# Substitutions in a minibinder against a bacterial RNA phosphodiesterase

The surface in question belongs to the RNA 2',3'-cyclic phosphodiesterase of Janthinobacterium. It is made mostly of strands and loops, where aromatic and aliphatic side chains lie among charged ones, many of them arginines. The binder is a helical protein of 69 residues.

Target sequence: MSPDTHCPRLFYALWPDAATRAALAAWQARLQGKPVRVDKLHLTLAFLGQRPASDLPALLAILAQLPARPMPLLFDHASHFTQLALAWAALAQPSPALLDLRAACMRSLAQQGLAPRFEHDRFTPHVTLARQAPPPASQDFAPIAWQADELVLVESLKSSGDYRIVASRKLT

Starting binder: MKKEKKFAFLMSKFLKNDEDAEEFFSSFIYLIEKYDVKNPDELFEKMFKKFKKTGDFYKVLEKIEKELK

Co-folded model of the target and the binder:
């Protein structure tokens, strides 16, 4: 089977630990709409779209080589994108480390000729919590402190709607 | 009132998984900023209508970007 017949749909993300997932689930319980499954919660670093499998070695090398270390993230309010009816956990202030990681990721992709076509310079770090959601009724959410230390390349499996972790990198 | 809620609701039904919705969000903001789109609601409606007809999100984005150039 040629690599060009399998085109996984991929993204890079920071992957929450169990305690952070539980805290995000507590936020989801206070929102209306259709909650994202707890095992799918993540902070997307870059959407890649469908890629020929022949791109995987370069994407894995980028994952391994990105200059990243554990970083504190603080979610302090829920936000809403009205046109898509999405509610998400928003950061109090995106850290320079997170913005630098995103920028390094996009530069590495561009240097390999793999830059996402529509994943442009704008970066709004967030964890999507619910779809088909109205604006949050209140902001009575306990802040979530997440020491992000796991960077992943993820495949989105269209048939099941599941994620498959293609590769994981623990940040130290 | 009802138009904004109508479009958001319809789009959420056609973007069936979380990745499609976030990819659409990123692409929509990209187009607005790159081409200085003055009427984002008109762009959203055009993208939605084309997606409804084709079911192919990337073909819709390619067509829309050509029209904005």
């Amino acid at each position: 089977m040629s690599p060009d017949t399998h085109c996984p749909r991929l993204f890079y993300a920071l992957w929450p630990d169990a305690a952070t997932r539980a805290a995000l689930a507590a936020w989801q319980a206070r929102l209306q709409g259709k909650p994202v499954r707890v095992d799918k919660l993540h902070l997307t670093l870059a959407f890649l779209g469908q890629r020929p499998a022949s791109d995987l070695p370069a994407l894995l090398a980028i994952l391994a080589q990105l200059p990243a270390r554990p970083m504190p993230l603080l979610f302090d309010h829920a936000s809403h994108f009205t046109q898509l009816a999405l509610a998400w956990a928003a950061l109090a202030q995106p850290s320079p480390a997170l913005l630098d990681l995103r920028a390094a990721c996009m530069r590495s992709l561009a240097q390999q000729g793999l830059a996402p076509r529509f994943e442009h310079d704008r970066f709004t770090p967030h964890v999507t919590l619910a779809r088909q959601a109205p604006p949050p009724a209140s902001q009575d959410f306990a802040p979530i402190a997440w020491q992000a230390d796991e960077l992943v390349l993820v495949e989105s499996l269209k048939s099941s709607g599941d994620y498959r972790i293609v590769a994981s990198r623990k940040l130290t | 009132m009802k138009k904004e809620k109508k479009f958001a609701f319809l789009m959420s039904k056609f973007l069936k998984n979380d990745e499609d919705a976030e990819e659409f969000f990123s692409s929509f903001i990209y187009l607005i900023e790159k081409y200085d789109v003055k009427n984002p609601d008109e762009l959203f409606e055009k993208m939605f209508k084309k997606f409804k007809k084709t079911g192919d999100f990337y073909k819709v984005l390619e067509k829309i970007e050509k029209e904005l150039k």

All structures and outcomes here are computer predictions of binding, and none is measured. Each variant is built on, and compared with, the best design so far, called the reference.

## 1. S26N

S26 lies in the binder's second helix, and its partners are unknown because the starting design has no reliable placement on the target. Is the S26N variant predicted to be a stronger or weaker binder than the start?

Neither: it is about on par. The placement remains uncertain, so a slightly longer polar side chain seems insufficient by itself. The start stays the reference.

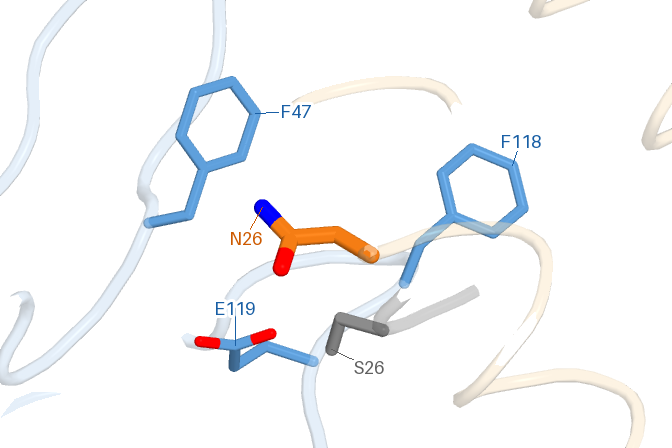
S26N near target F47, F118 and E119, with the old side chain gray, the new one orange and target residues blue. Throughout, dashed lines are the polar contacts of just the one model drawn; only those that persist from model to model count as bonds in the text.

## 2. F25A/S26N/F44M

This variant repeats S26N and replaces phenylalanines in helices 2 and 3, none of these positions having known partners yet. Would you expect a stronger or weaker binder?

Stronger, by prediction, and it becomes the reference. The binder now has a defined position, with A25 against target F81, N26 against target F47 and M44 against target L84. Removing bulky rings may let the helices settle closer. S26N was not enough alone, but the individual contributions cannot be separated.

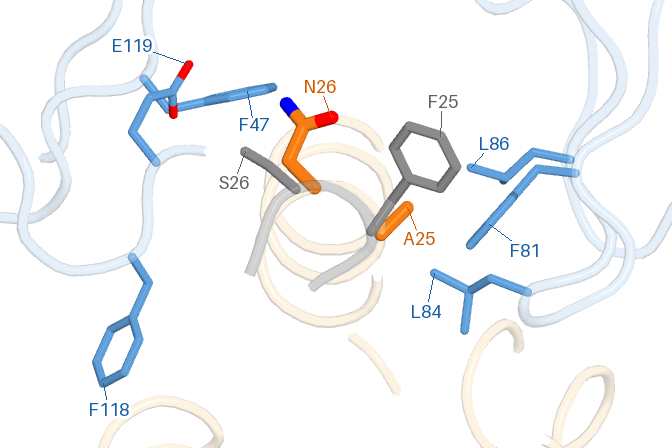
S26N and F25A with target F47, F81, L84 and F118.

## 3. N17K

N17, in the binder loop after helix 1, only grazes target K40, R131, S156, L157, K158 and G161. Does N17K reduce predicted binding?

No, it increases it, and K17 is carried forward. The lysine finds no lasting partner here, so its own contacts do not explain the gain. Elsewhere, binder S12 meets target Q132, binder F57 meets target R9 and binder E65 meets target F118, suggesting a shift in how the whole binder sits.

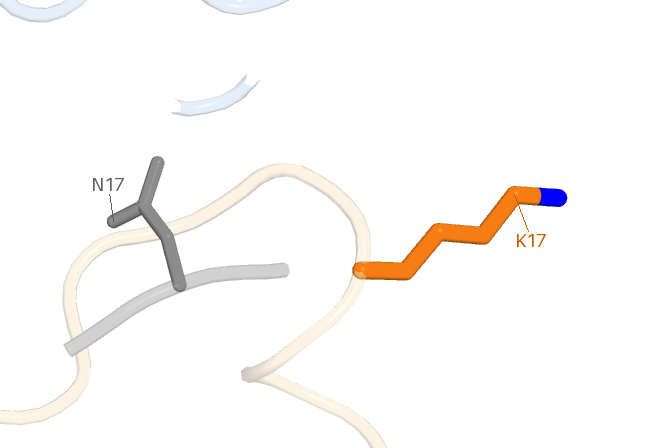
N17K, with the old binder laid onto the new pose and no target residue near enough to draw.

## 4. K16E/E22D/I29S

Binder loop residue K16 brushes target R131. In helix 2, E22 rests on target F47 and hydrogen-bonds to target T44, H126 and T128, while I29 lies against target F81 and H120. Gain, loss or no change in predicted binding?

A gain, and all three substitutions join the reference. D22 keeps target F47, H126 and T128, S29 loosens its contacts, and binder L31 reaches target F118. E16 still only brushes target R131, although removing a positive charge beside an arginine could help. No single substitution can take the credit.

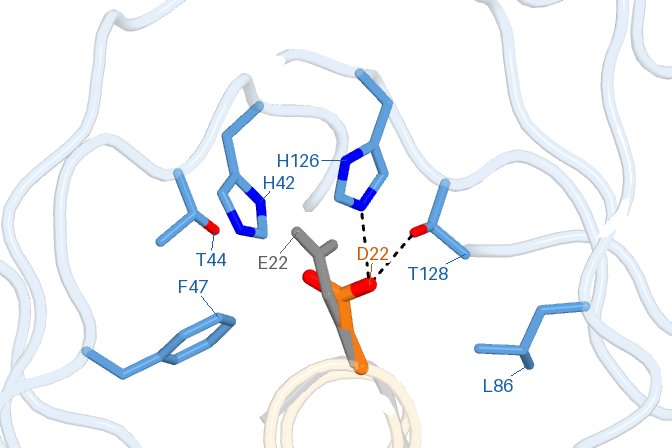
E22D among target T44, F47, H126 and T128.

## 5. S12H/L31Y/E33Q

S12, in binder helix 1, hydrogen-bonds to the backbone of target L84 and Q132. In helix 2, L31 leans on target F118, and E33 hydrogen-bonds to target H120 and forms a salt bridge with target R122. Is predicted binding lost with these substitutions?

Yes, it declines sharply, and the reference stands. H12 bonds to target R131 but lacks the serine's bonds to the backbone, Y31 hardly reaches target F118, and neutral Q33 gives up the salt bridge. Binder A8, F9 and K13 also lose contacts, perhaps because histidine is too large for the serine's niche.

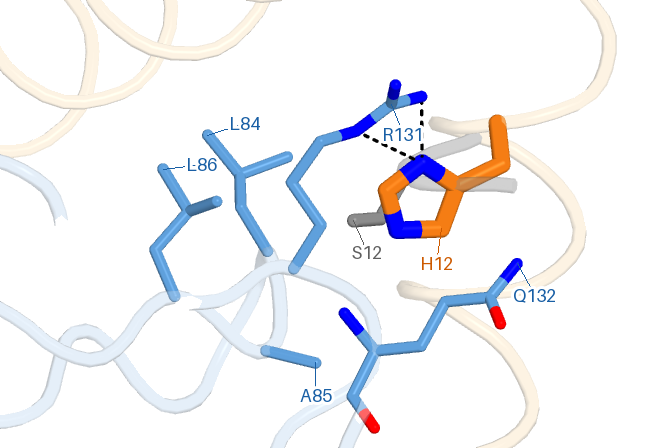
S12H beside target L84, R131 and Q132.

## 6. F57V

F57, in binder helix 4, makes only glancing contact with target R9. Is the F57V variant predicted to bind more strongly or more weakly than the reference?

More weakly, so F57 stays. Valine has no persistent target contact. Binder Y58 gains target F118, but binder E65 loses it, and binder F9 loses target A133. These scattered effects suggest that the ring helps hold the binder's helices in place.

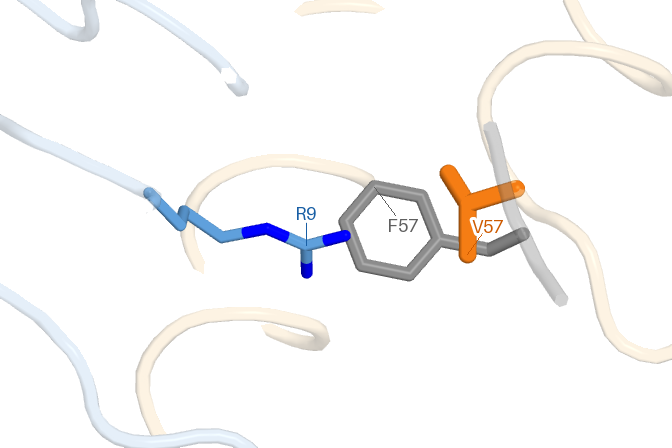
F57V near target R9.

## 7. K5L/A8L/A21D

In binder helix 1, K5 rests on target T82, and A8 on target Q83 and L84. A21, in helix 2, skims target L84, L86 and R131. If all three were replaced, would you expect stronger or weaker binding?

Weaker, in the model, and the variant is dropped. D21 gains a salt bridge to target R131, but L5 loses contact and L8 shifts to target A85 and Q132. Binder F9 loses packing, and binder S12 loses its bond to the backbone of target L84. Displacement of helix 1 may outweigh the new charge pair.

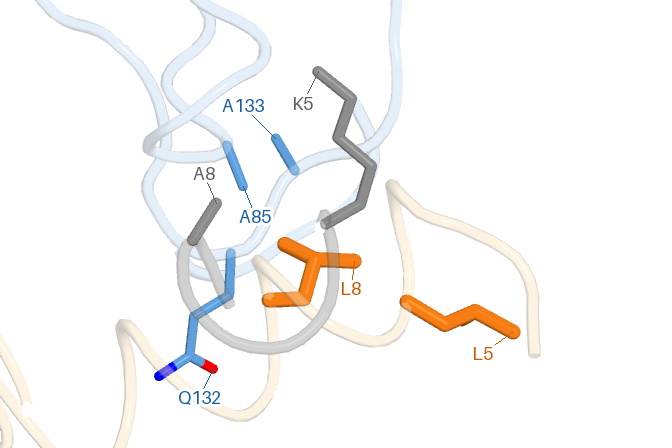
A8L and K5L near target A85, Q132 and A133, with the old binder laid onto the new pose.

## 8. F9Y/M11A/L31W

In binder helix 1, F9 covers target A85, Q132 and A133, and M11 touches target L84. L31, in helix 2, meets target F118. Does this set reduce predicted binding?

Yes, greatly, and the reference is unchanged. Y9 retains only target Q132, A11 scarcely reaches target L84, and W31 leaves target F118 to graze target H120. Each substitution gives up nonpolar contact, which plausibly accounts for their joint cost.

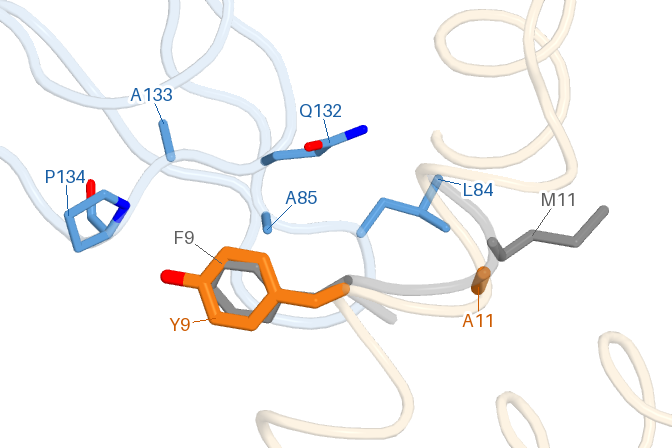
F9Y and M11A with target L84, A85, Q132 and A133.

## 9. E19Y

E19, near the start of binder helix 2, lies against target S156 and Y163. Does the model give a gain, a loss or no change for E19Y?

Essentially no change, so E19 is kept. The tyrosine spreads over target R9, F11, F47 and S156 and hydrogen-bonds to the backbone of target L10 and G49. Meanwhile binder K17 loses its hold on target K158, which may offset these additions. A richer set of contacts need not make a better design.

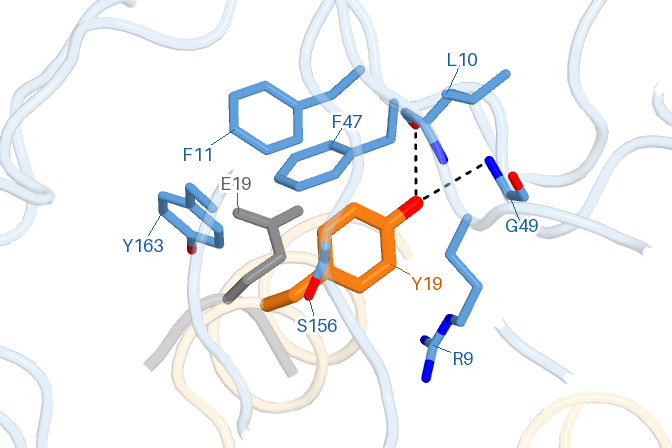
E19Y among target R9, F11, F47, S156 and Y163.

## 10. A21M/E23V/P40N

In binder helix 2, A21 lightly touches target L84, L86 and R131, while E23 lies on target F47 and pairs with target R9. P40, in helix 3, grazes target Q83. Is predicted binding lost here?

Yes, it falls a long way, and the variant is set aside. M21 presses more fully on the same neighbors, and N40 still grazes target Q83. V23 keeps target F47 but cannot form the salt bridge. That lost pairing is one possible cause, as is crowding by methionine, since binder A8 and F9 lose contacts too.

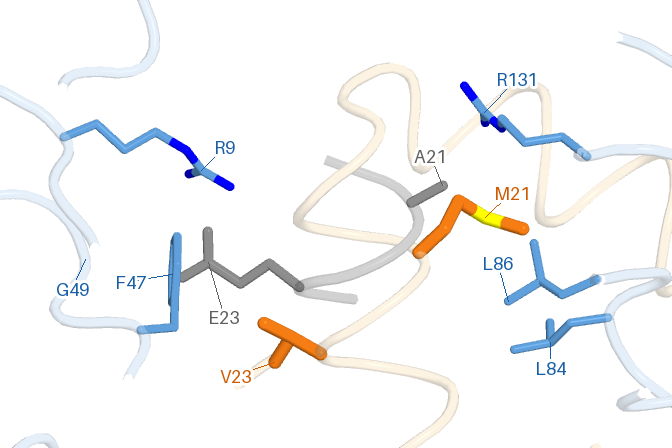
A21M and E23V with target R9, F47, L84, L86 and R131.

## 11. A25L

A25, in binder helix 2, sits against target F81. Is the A25L variant predicted to be stronger or weaker than the reference?

Weaker, so alanine remains. Leucine keeps target F81 and adds target L84, so the contacts alone do not explain the decline. The space may suit only a small residue, which would also fit the earlier improvement when F25 was among the residues replaced.

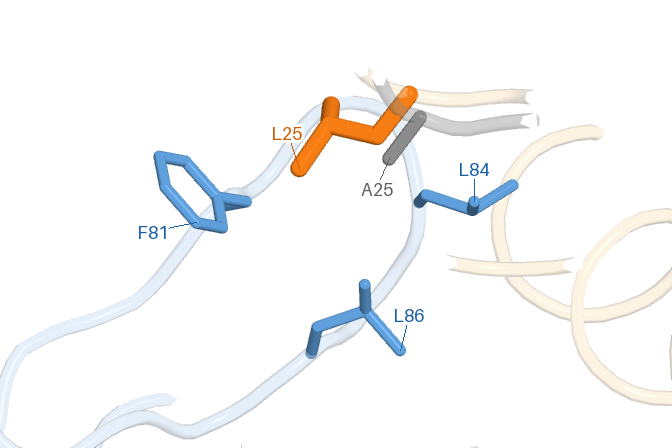
A25L beside target F81, L84 and L86.

## 12. L15D/K17H/F28Q

In the binder loop, L15 rests on target L84, and K17 now lies along target K158 and G161, bonding to the backbone of K158. F28, in helix 2, touches target F81 and Q83. Would you expect these substitutions to strengthen or weaken binding?

They weaken predicted binding greatly and are not kept. D15 forms salt bridges with target K34 and R131 but leaves target L84. H17 and Q28 find no stable partners, and binder A8 and F9 lose contacts. The new charge pairs apparently cannot make up for the lost packing.

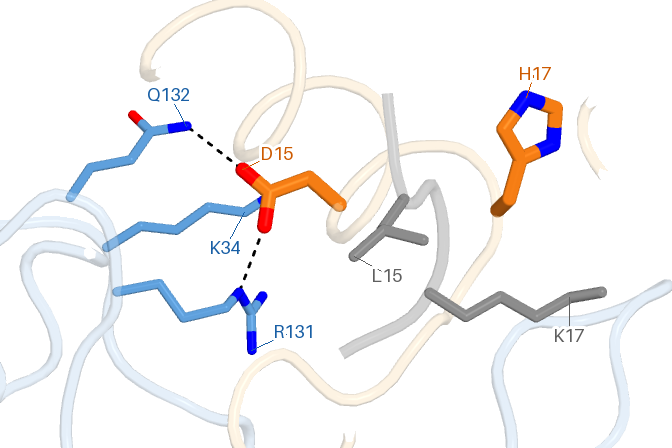
K17H and L15D near target K34, R131 and Q132, with the old binder laid onto the new pose.

## 13. M47A/K53E/D56N

Binder M47 and K53 lie in helix 3 and D56 in the following loop, all without sustained target contact. Does replacing them reduce predicted binding?

No, it increases it, and this variant becomes the reference. The new residues also stay off the target. Elsewhere, binder D18 trades target V36 for K40, binder E19 gains target R9 and binder S29 settles on target F81. The effect is presumably indirect, through the binder's fold or overall charge.

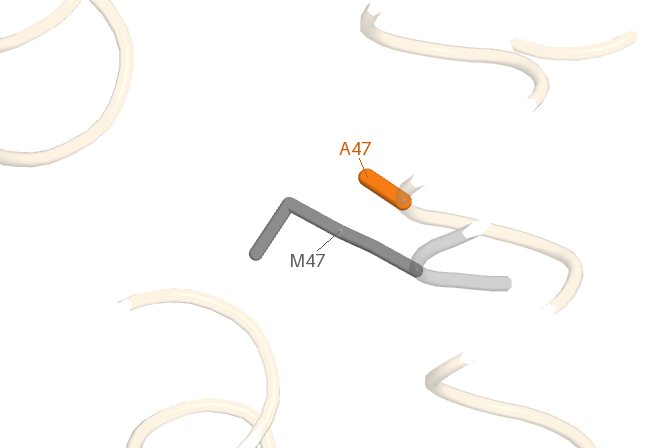
M47A, with no target residue near enough to draw.

## 14. D18H/E33A/E62R

Each of these binder acids forms salt bridges: D18 with target K40 and R131 and E33 with target R122, both from helix 2, and E62 with target R117 from helix 4. Gain, loss or no change in predicted binding?

A large loss, so the acids stay. H18 makes a backbone hydrogen bond with target R9, A33 grazes target H120, and R62 grazes target F118. All their salt bridges are gone, and a new one between binder E16 and target K34 does not appear to compensate. Poorer charge matching is the likely cause.

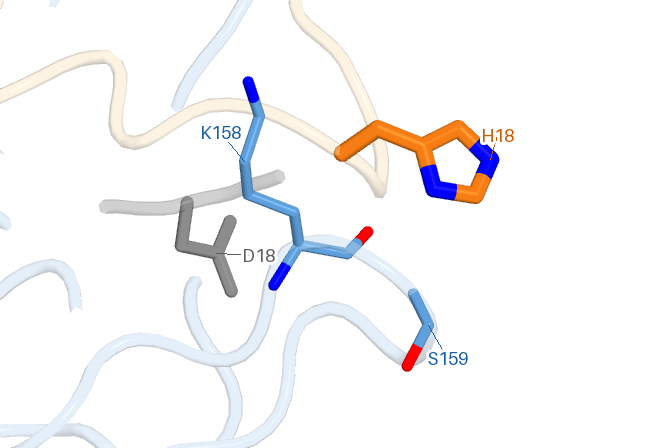
D18H near target K158 and S159, with the old binder laid onto the new pose.

## 15. E19V/S27T/L31E

In binder helix 2, E19 now nestles among target R9, F11, F47, S156 and Y163, hydrogen-bonding to Y163 and, through its backbone, to R9. Binder S27 and L31 both touch target F118. Is predicted binding lost with these substitutions?

Yes, it drops steeply, and the reference holds. The model can no longer place the binder reliably, so there are no new contacts to read. Valine has no side-chain hydrogen bond to offer, and glutamate at 31 would bring a charge against an aromatic ring; either could contribute.

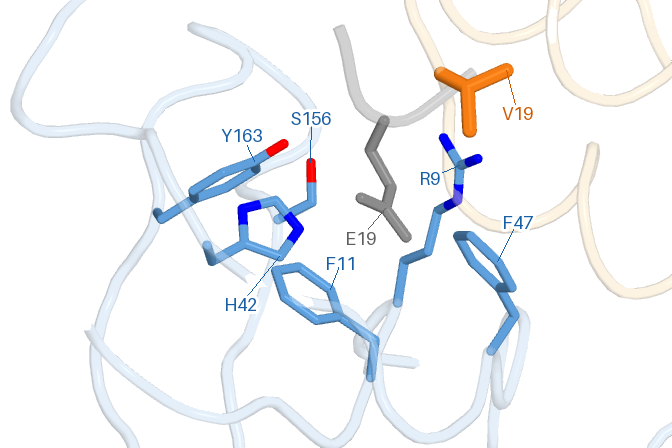
E19V near target R9, F11, F47, S156 and Y163, with the variant laid onto the earlier design's pose.

## 16. E16D/E19P/Y30M

Binder loop residue E16 hydrogen-bonds through its backbone to target R131. In helix 2, E19 bonds to target R9 and Y163, and Y30 lies on target F118. Is this variant predicted to be stronger or weaker than the reference?

Far weaker, and it is not adopted. Its position on the target is uncertain. Proline lacks a backbone NH and could disrupt the bond to target R9, although the other substitutions may share the blame.

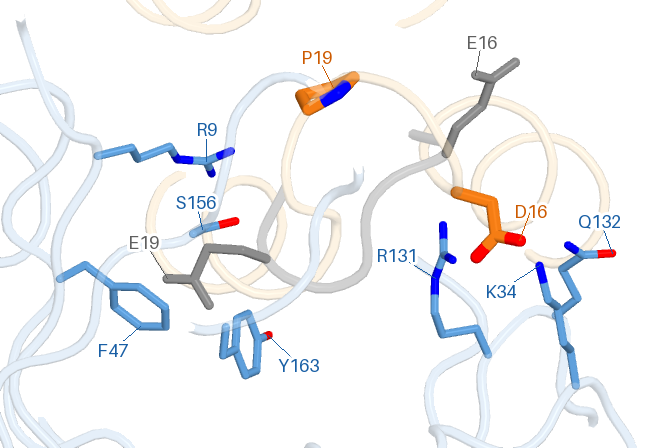
E19P and E16D near target R9, F47, R131 and Y163, with the variant laid onto the earlier design's pose.

## What this target wants from a binder

The best design is variant 13, which carries K16E/N17K/E22D/F25A/S26N/I29S/F44M/M47A/K53E/D56N. It has a confidently modelled interface and is predicted to bind far better than the start.

Final binder: MKKEKKFAFLMSKFLEKDEDADEFANSFSYLIEKYDVKNPDELMEKAFKKFKETGNFYKVLEKIEKELK

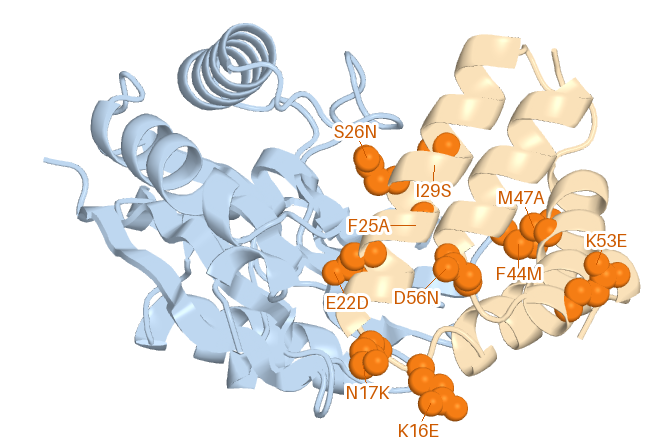
The final complex, with the target pale blue, the binder pale orange and the side chains that differ from the start as orange spheres.

The predictions favor nonpolar cover for the target's 81–85 segment, supplied by binder A8, F9, M11, L15, F24, A25, F28 and M44. Small S12 fits alongside, bonding to the backbone of target L84 and Q132. Target F118 is covered by binder S27, Y30, L31 and L61.

They also favor acids opposite the target's basic residues: binder D18 for target K40 and R131, D20 and E23 for R9, E33 for R122, and E62 and E65 for R117. Binder D22 and N26 both lie on target F47 and hydrogen-bond to target T128 and E119, respectively. Position 19 accepts glutamate or tyrosine, both long enough to pack and able to hydrogen-bond.

Single substitutions give the clearest guidance, favoring lysine over asparagine at binder position 17, alanine over leucine at 25 and phenylalanine over valine at 57. The combined variants argue, less precisely, against enlarging binder positions 8, 12 and 21, replacing L31, removing the paired acids, or giving up nonpolar packing for a new salt bridge.